Mutating a nanobody against a DUF982 protein

The target is a DUF982 domain-containing protein from Alphaproteobacteria.

Target sequence: MKSKLWNSPIRIENPETGMVRTVKTVREAKTVLDRFWPDYHGSQHHLAEQVCDEALKGKSRPSEARRAFIAAAVEAHFHIH

Starting nanobody (the binder), numbered sequentially along the chain: QVQLVESGGGLVQAGGSLRLSCAASGFTSNVKAMRWYRQAPGKEREWVAAIKVKGGDTYYADSVKGRFTISRDNAKNTVYLQMNSLKPEDTAVYYCNVAVRIGRGRYKNYWGQGTQVTVSA

Co-folded model of the target and the binder:
Amino acid sequence: MKSKLWNSPIRIENPETGMVRTVKTVREAKTVLDRFWPDYHGSQHHLAEQVCDEALKGKSRPSEARRAFIAAAVEAHFHIH
Amino acid sequence: QVQLVESGGGLVQAGGSLRLSCAASGFTSNVKAMRWYRQAPGKEREWVAAIKVKGGDTYYADSVKGRFTISRDNAKNTVYLQMNSLKPEDTAVYYCNVAVRIGRGRYKNYWGQGTQVTVSA
Repeated sequence: MKSKLWNSPIRIENPETGMVRTVKTVREAKTVLDRFWPDYHGSQHHLAEQVCDEALKGKSRPSEARRAFIAAAVEAHFHIH
Repeated sequence: QVQLVESGGGLVQAGGSLRLSCAASGFTSNVKAMRWYRQAPGKEREWVAAIKVKGGDTYYADSVKGRFTISRDNAKNTVYLQMNSLKPEDTAVYYCNVAVRIGRGRYKNYWGQGTQVTVSA
């Protein structure tokens, strides 16, 4: 399974824990969605999980997963640096 | 509202250990995480560690991972930071912080007054 770098990494801060992470790949984004998300999973979270899974399978572009991940982070009130 | 009092700071030589404590009062079910931050002179405040109230999961900044341990006494509303293998670059004012949920994904932060940790070479 290939993890491709995003040209523009995303630096995010979890509003619950305060943890700051730099997300550089779809696989890292999937890990954040699955294991490091606040206790609120909205519709953008569910969509981002699906789009990231598709990107990891090569069925969509990594840039689509990046946009979906950003939308989920905004929905969950992450601070994006 | 939530009040936080840190203690346990002091002067220690490099390689030494300190244990910080943070006593919380006014604790409610909306307190979701307890956190430690630090601020060295001339630098921005830096996140150090967090513990979730539910489940007790812990999280650490890379700079302290393996050396610092956050823990919590649920019955006493107290969070601790065990700091081992201290380095001069750990010198800072350490702040206790709690994140209180005020909405879906929205949190309000409450801060203690801080405790000074100084690590000499």

All structures and outcomes here are computer predictions, with nothing measured in a lab.

Step 1. Problem: What happens when the binder takes leucine in place of Arg35, aspartate in place of Lys52, phenylalanine in place of Tyr59 and histidine in place of Arg104? Solution: The variant ranks far worse and cannot be docked reliably. Originally, Arg35 in CDR1 hydrogen-bonds to the backbone of target Glu16, while Lys52 in CDR2 forms a salt bridge with its side chain. Aspartate may repel that glutamate, though no mutation is tested alone.

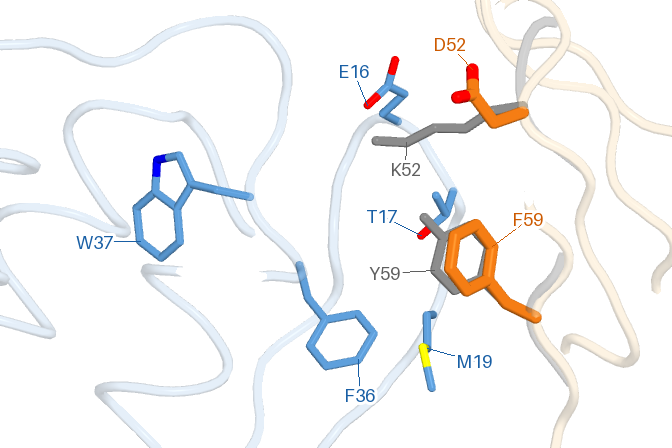
Phenylalanine in place of Tyr59 and aspartate in place of Lys52, overlaid near target Glu16, Thr17 and Phe36, with old side chains gray, new ones orange and the target blue. Dashes in these pictures mark polar contacts in a single prediction; the text goes by what most predictions agree on, which may be fewer bonds.

Step 2. Problem: What about leucine in place of Tyr59 and lysine in place of Tyr107? Solution: The predicted effect is strongly negative. Tyr59 in CDR2 lies against target Thr17, Met19 and Phe36, and Tyr107 in CDR3 against target Pro15 and Glu16. Losing these broad rings may explain why no dependable complex emerges.

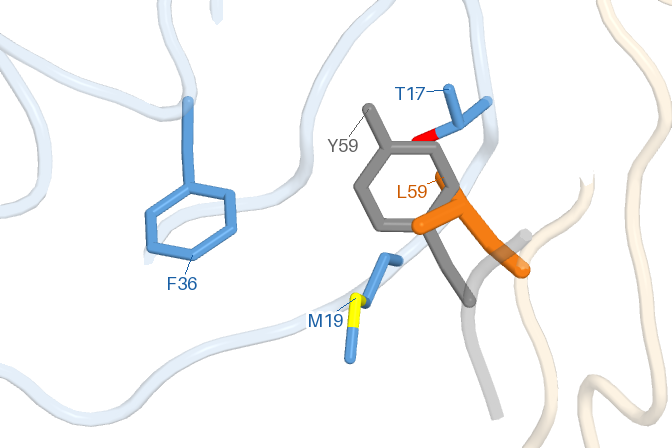
Leucine in place of Tyr59, near target Thr17, Met19 and Phe36.

Step 3. Problem: How do asparagine in place of Arg35 and histidine in place of Tyr107 fare? Solution: They are expected to reduce affinity sharply, and the binder's placement becomes uncertain. Asparagine can donate hydrogen bonds but may be too short to reach the backbone of target Glu16. Histidine offers a smaller ring to target Pro15.

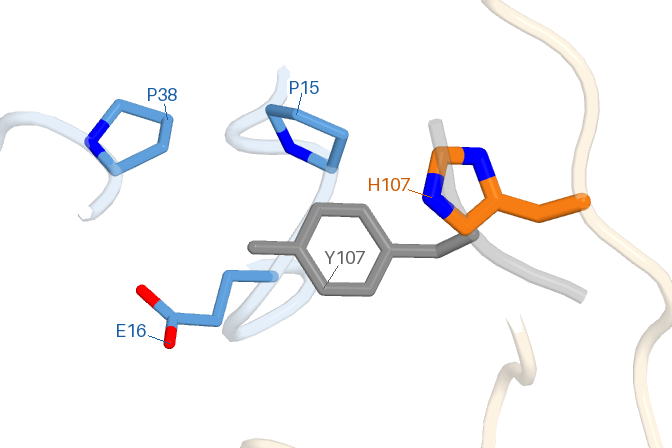
Histidine in place of Tyr107, overlaid near target Pro15 and Glu16.

Step 4. Problem: What follows from aspartate in place of Arg35, phenylalanine in place of Arg101, arginine in place of Gly105 and isoleucine in place of Arg106? Solution: This is a much poorer predicted binder, with no trustworthy pose. The mutated CDR3 positions originally graze the target, apart from Arg106, which rests on target His77. A likelier cause is Asp35, an acid that cannot donate arginine's hydrogen bond.

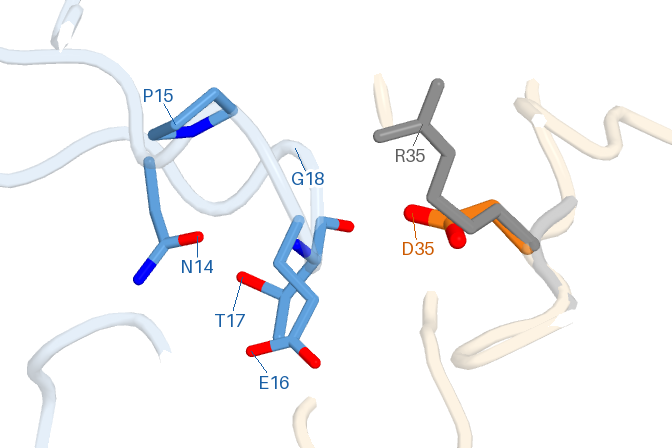
Aspartate in place of Arg35, overlaid near target Glu16, Thr17 and Gly18.

Step 5. Problem: What comes of serine in place of Lys52, valine in place of Ala99, proline in place of Arg104 and lysine in place of Arg106? Solution: The ranking hardly moves, so the parent sequence stays. In a shifted pose, Ser52 keeps target Thr17 but loses the salt bridge, and positions 104 and 106 let go of target Tyr40 and His77. Val99 meets target Pro15, and Tyr107 gains a hydrogen bond to target Glu16. The lost contacts appear replaceable.

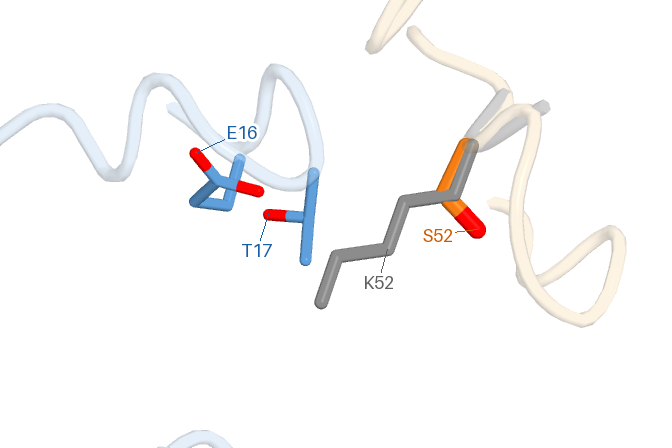
Serine in place of Lys52, with the old binder overlaid, near target Glu16 and Thr17.

Step 6. Problem: How does the binder respond to arginine in place of Tyr59, serine in place of Arg104, glutamine in place of Arg106 and arginine in place of Tyr107? Solution: It ranks much worse, with no convincing fit. Since step 5 tolerates changes at 104 and 106, suspicion falls on exchanging the tyrosines' flat packing surfaces for flexible, charged chains.

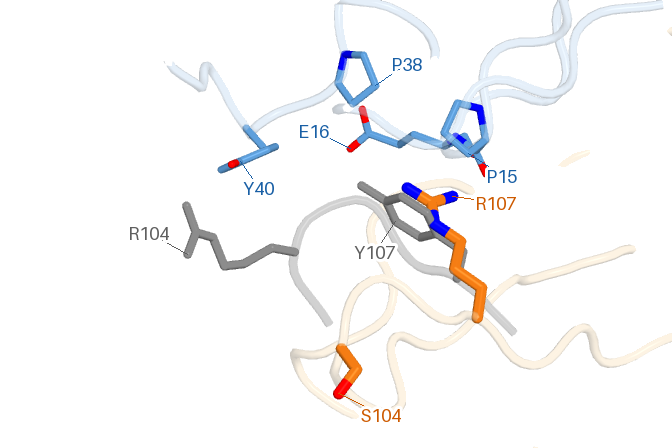
Arginine in place of Tyr107 and serine in place of Arg104, overlaid near target Pro15, Glu16 and Tyr40.

Step 7. Problem: What do threonine in place of Arg35 and isoleucine in place of Gly105 do? Solution: The predicted effect is negative. Thr35 hydrogen-bonds to the backbone of target Thr17 instead of Glu16, and Ile105 only brushes target His77. Lys52 loses its hold on target Glu16 and Thr17, suggesting that a short residue at 35 seats the loop differently.

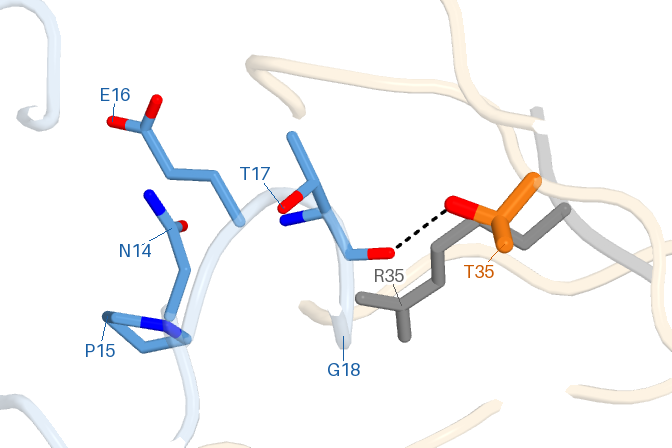
Threonine in place of Arg35, near target Glu16, Thr17 and Gly18.

Step 8. Problem: What about serine in place of Ala50, proline in place of Ala99, threonine in place of Gly105 and threonine in place of Arg106? Solution: Affinity is expected to fall steeply, and the complex is left unresolved. Serine adds polarity where Ala50 in CDR2 meets target Thr17, and proline could distort CDR3, but the contacts do not identify a cause.

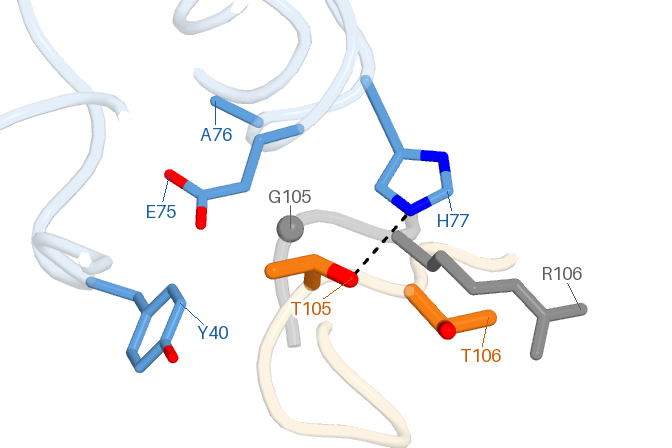
Threonine in place of both Gly105 and Arg106, near target Tyr40 and His77.

Step 9. Problem: Where do phenylalanine in place of Lys52, serine in place of Ala99, histidine in place of Arg104 and leucine in place of Gly105 lead? Solution: The variant ranks far below the parent sequence and finds no credible pose. Losing the salt bridge is tolerated in step 5, so crowding of target Thr17 by the rigid Phe52 ring is one alternative explanation.

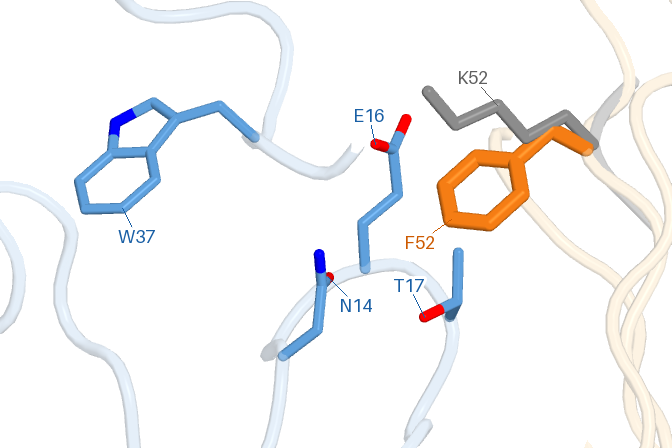
Phenylalanine in place of Lys52, overlaid near target Glu16 and Thr17.

Step 10. Problem: How do histidine in place of Ala33 and phenylalanine in place of Arg35 fare in CDR1? Solution: They make a far poorer predicted binder, with uncertain docking. Little Ala33 sits against target Glu16, where a ring may not fit, and phenylalanine has no side-chain donor for that residue's backbone.

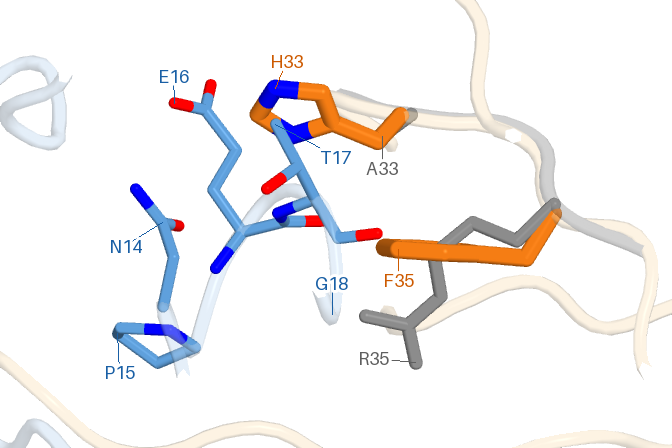
Histidine in place of Ala33 and phenylalanine in place of Arg35, overlaid near target Glu16 and Thr17.

Step 11. Problem: What changes with lysine in place of Arg104 and proline in place of Gly105? Solution: The predicted effect is neutral, and neither is kept. Lys104 still leans on target Tyr40 but loses arginine's hydrogen bonds to it and to target His77. Pro105 nestles against target Tyr40, Ala76 and His77, perhaps compensating.

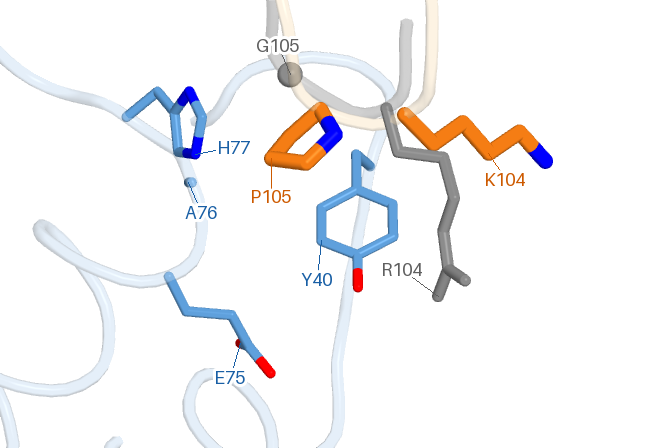
Lysine in place of Arg104 and proline in place of Gly105, near target Tyr40, Ala76 and His77.

Step 12. Problem: What results from arginine in place of Tyr59 and phenylalanine in place of Tyr107? Solution: The pair ranks far worse and yields no reliable structure. Phe107 keeps a ring but lacks the hydroxyl, while Arg59 puts a charge beside the target's nonpolar Met19 and Phe36. Either could be responsible.

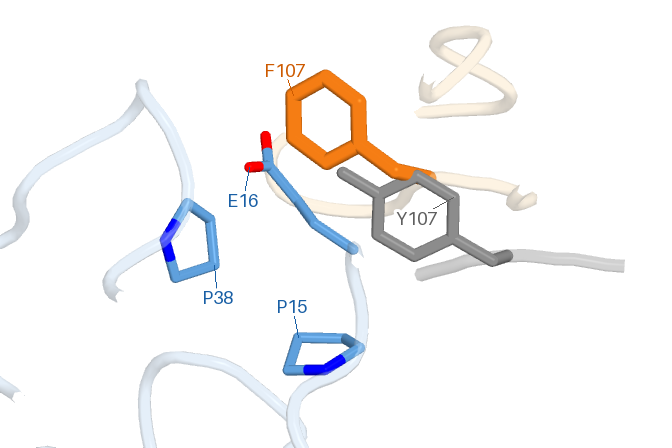
Phenylalanine in place of Tyr107, near target Pro15 and Glu16.

Step 13. Problem: What about arginine in place of Lys32 and asparagine in place of Ala99? Solution: Predicted affinity is about unchanged, so the starting design remains the parent sequence. Arg32 in CDR1 adds a salt bridge to target Asp39, Asn99 hydrogen-bonds to the backbone of target Pro15, and Tyr107 bonds to target Glu16. However, Lys52 loses its salt bridge and Ala33 its packing, which may cancel the gains.

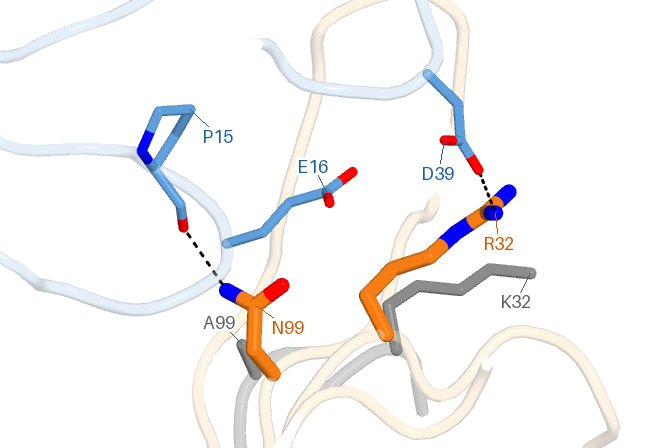
Arginine in place of Lys32 and asparagine in place of Ala99, near target Pro15, Glu16 and Asp39.

Step 14. Problem: What happens with arginine in place of Lys32 and glycine in place of Arg106? Solution: This is expected to enhance affinity, and both mutations enter the parent sequence. Where Lys32 only pressed against target Glu16, Arg32 also forms a salt bridge. Lys52 gains one with target Asp39, and Tyr107 hydrogen-bonds to target Glu16. Gly106 largely releases target His77. Better charge pairing plausibly helps, though step 13 shows that Arg32 does not guarantee a gain.

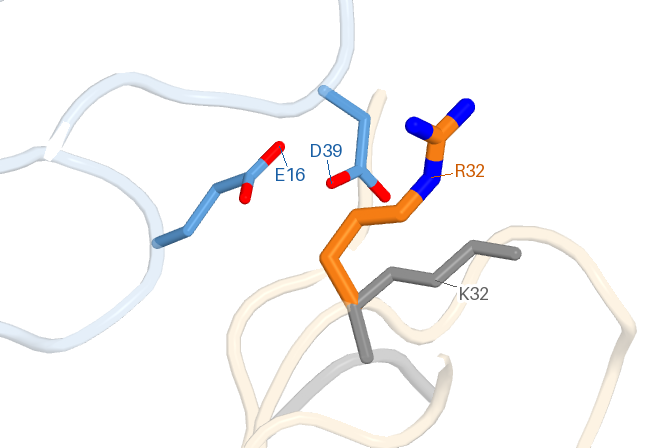
Arginine in place of Lys32, near target Glu16 and Asp39.

Step 15. Problem: How do lysine in place of Arg35 and valine in place of Ala99 fare? Solution: The variant ranks better and becomes the parent sequence. Lys35, also a long, positive donor, keeps the hydrogen bond to the backbone of target Glu16 but gives up target Pro15 and Gly18. Val99 touches target Glu16 as alanine did, and Lys52 parts from target Asp39. These contacts do not explain the gain.

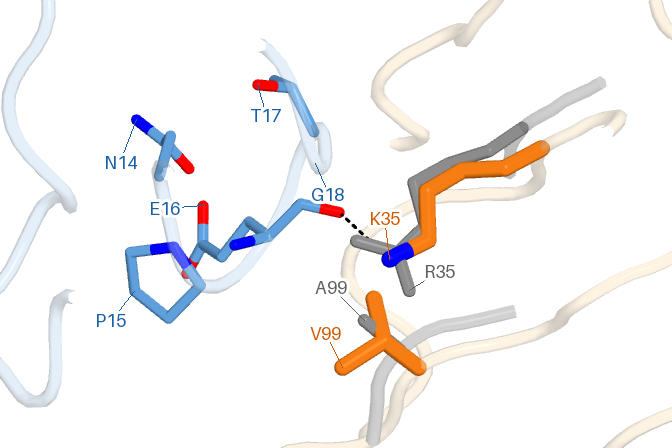
Lysine in place of Arg35 and valine in place of Ala99, near target Pro15, Glu16 and Thr17.

Step 16. Problem: What follows from isoleucine in place of Arg32, phenylalanine in place of Lys35, phenylalanine in place of Tyr59 and alanine in place of Gly106? Solution: The predicted effect is severely negative, and no firm pose remains. In the parent sequence, Arg32 pairs with both target Glu16 and Asp39. Nonpolar side chains at 32 and 35 can supply neither those salt bridges nor the backbone hydrogen bond, a likely reason for the drop.

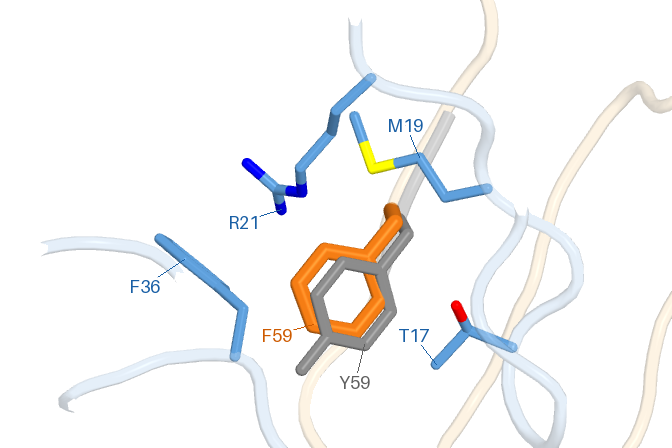
Phenylalanine in place of Tyr59, overlaid near target Thr17, Met19 and Phe36.

Step 17. Problem: What do serine in place of Arg32 and glutamate in place of Arg101 do? Solution: They rank far worse. Ser32 hydrogen-bonds to target Glu16 but forms no salt bridges, Glu101 makes no lasting contact, and Tyr107 loses its hydrogen bond to target Glu16. Both mutations remove positive charge, which probably suits this acidic patch poorly.

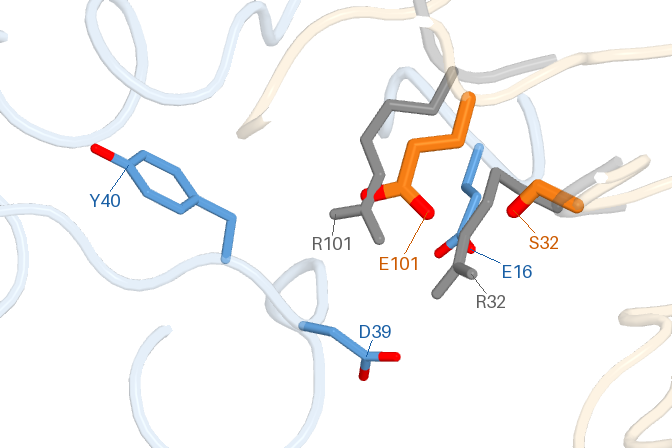
Serine in place of Arg32 and glutamate in place of Arg101, near target Glu16, Asp39 and Tyr40.

Step 18. Problem: What comes of arginine in place of Lys35, leucine in place of Lys52, glutamate in place of Asp57 and leucine in place of Arg104? Solution: This is a better predicted binder, and all four are kept. Arg35 retains the backbone hydrogen bond and regains target Gly18. Leu52 gives up the salt bridge but stays against target Thr17, whose methyl group may suit it. Position 57 remains out of steady contact, and 104 still just skims target His77. No single mutation can be credited.

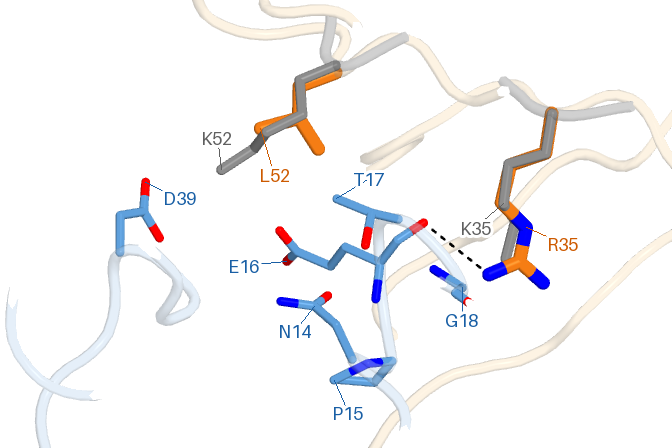
Arginine in place of Lys35 and leucine in place of Lys52, near target Glu16, Thr17 and Gly18.

The step 18 design is the best overall, ranking far above the start with a confidently predicted interface. It carries the mutations Arg32, Leu52, Glu57, Val99, Leu104 and Gly106, with the original Arg35 restored.

Final sequence: QVQLVESGGGLVQAGGSLRLSCAASGFTSNVRAMRWYRQAPGKEREWVAAILVKGGETYYADSVKGRFTISRDNAKNTVYLQMNSLKPEDTAVYYCNVVVRIGLGGYKNYWGQGTQVTVSA

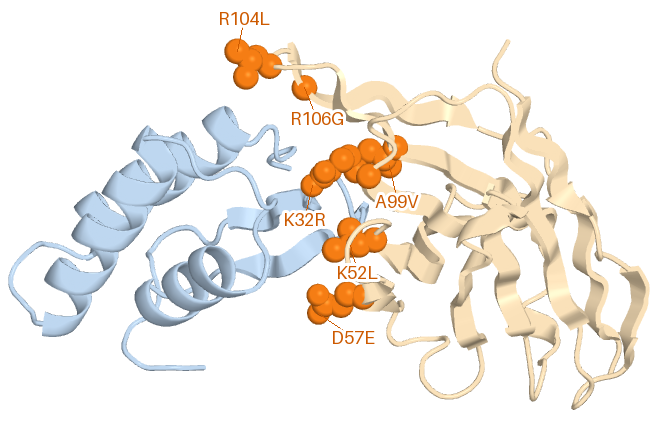
The final complex, with the target pale blue, the binder pale orange and the changed side chains as orange spheres.

What does this target want? The predictions favor a binder that surrounds the target's Pro15 to Met19 stretch and offers positive charge to target Glu16 and Asp39. On the binder, that means arginine at 32 for both acids, supported by Lys54 at target Asp39, and arginine or lysine at 35 to reach the backbone of target Glu16. Framework Trp47 hydrogen-bonds to the backbone of target Thr17, with small Ala33 and Ala50 fitting close to the loop.

The predictions also favor keeping Tyr59 against target Thr17 and Phe36, and Tyr107 against target Pro15 and Glu16. Every variant replacing either ranks far worse, though always alongside other mutations. Position 52 can be lysine, serine or leucine, and the arginines at 104 and 106 appear dispensable. On the same mixed evidence, avoid short, acidic or nonpolar residues at 35, uncharged ones at 32, and aspartate or phenylalanine at 52.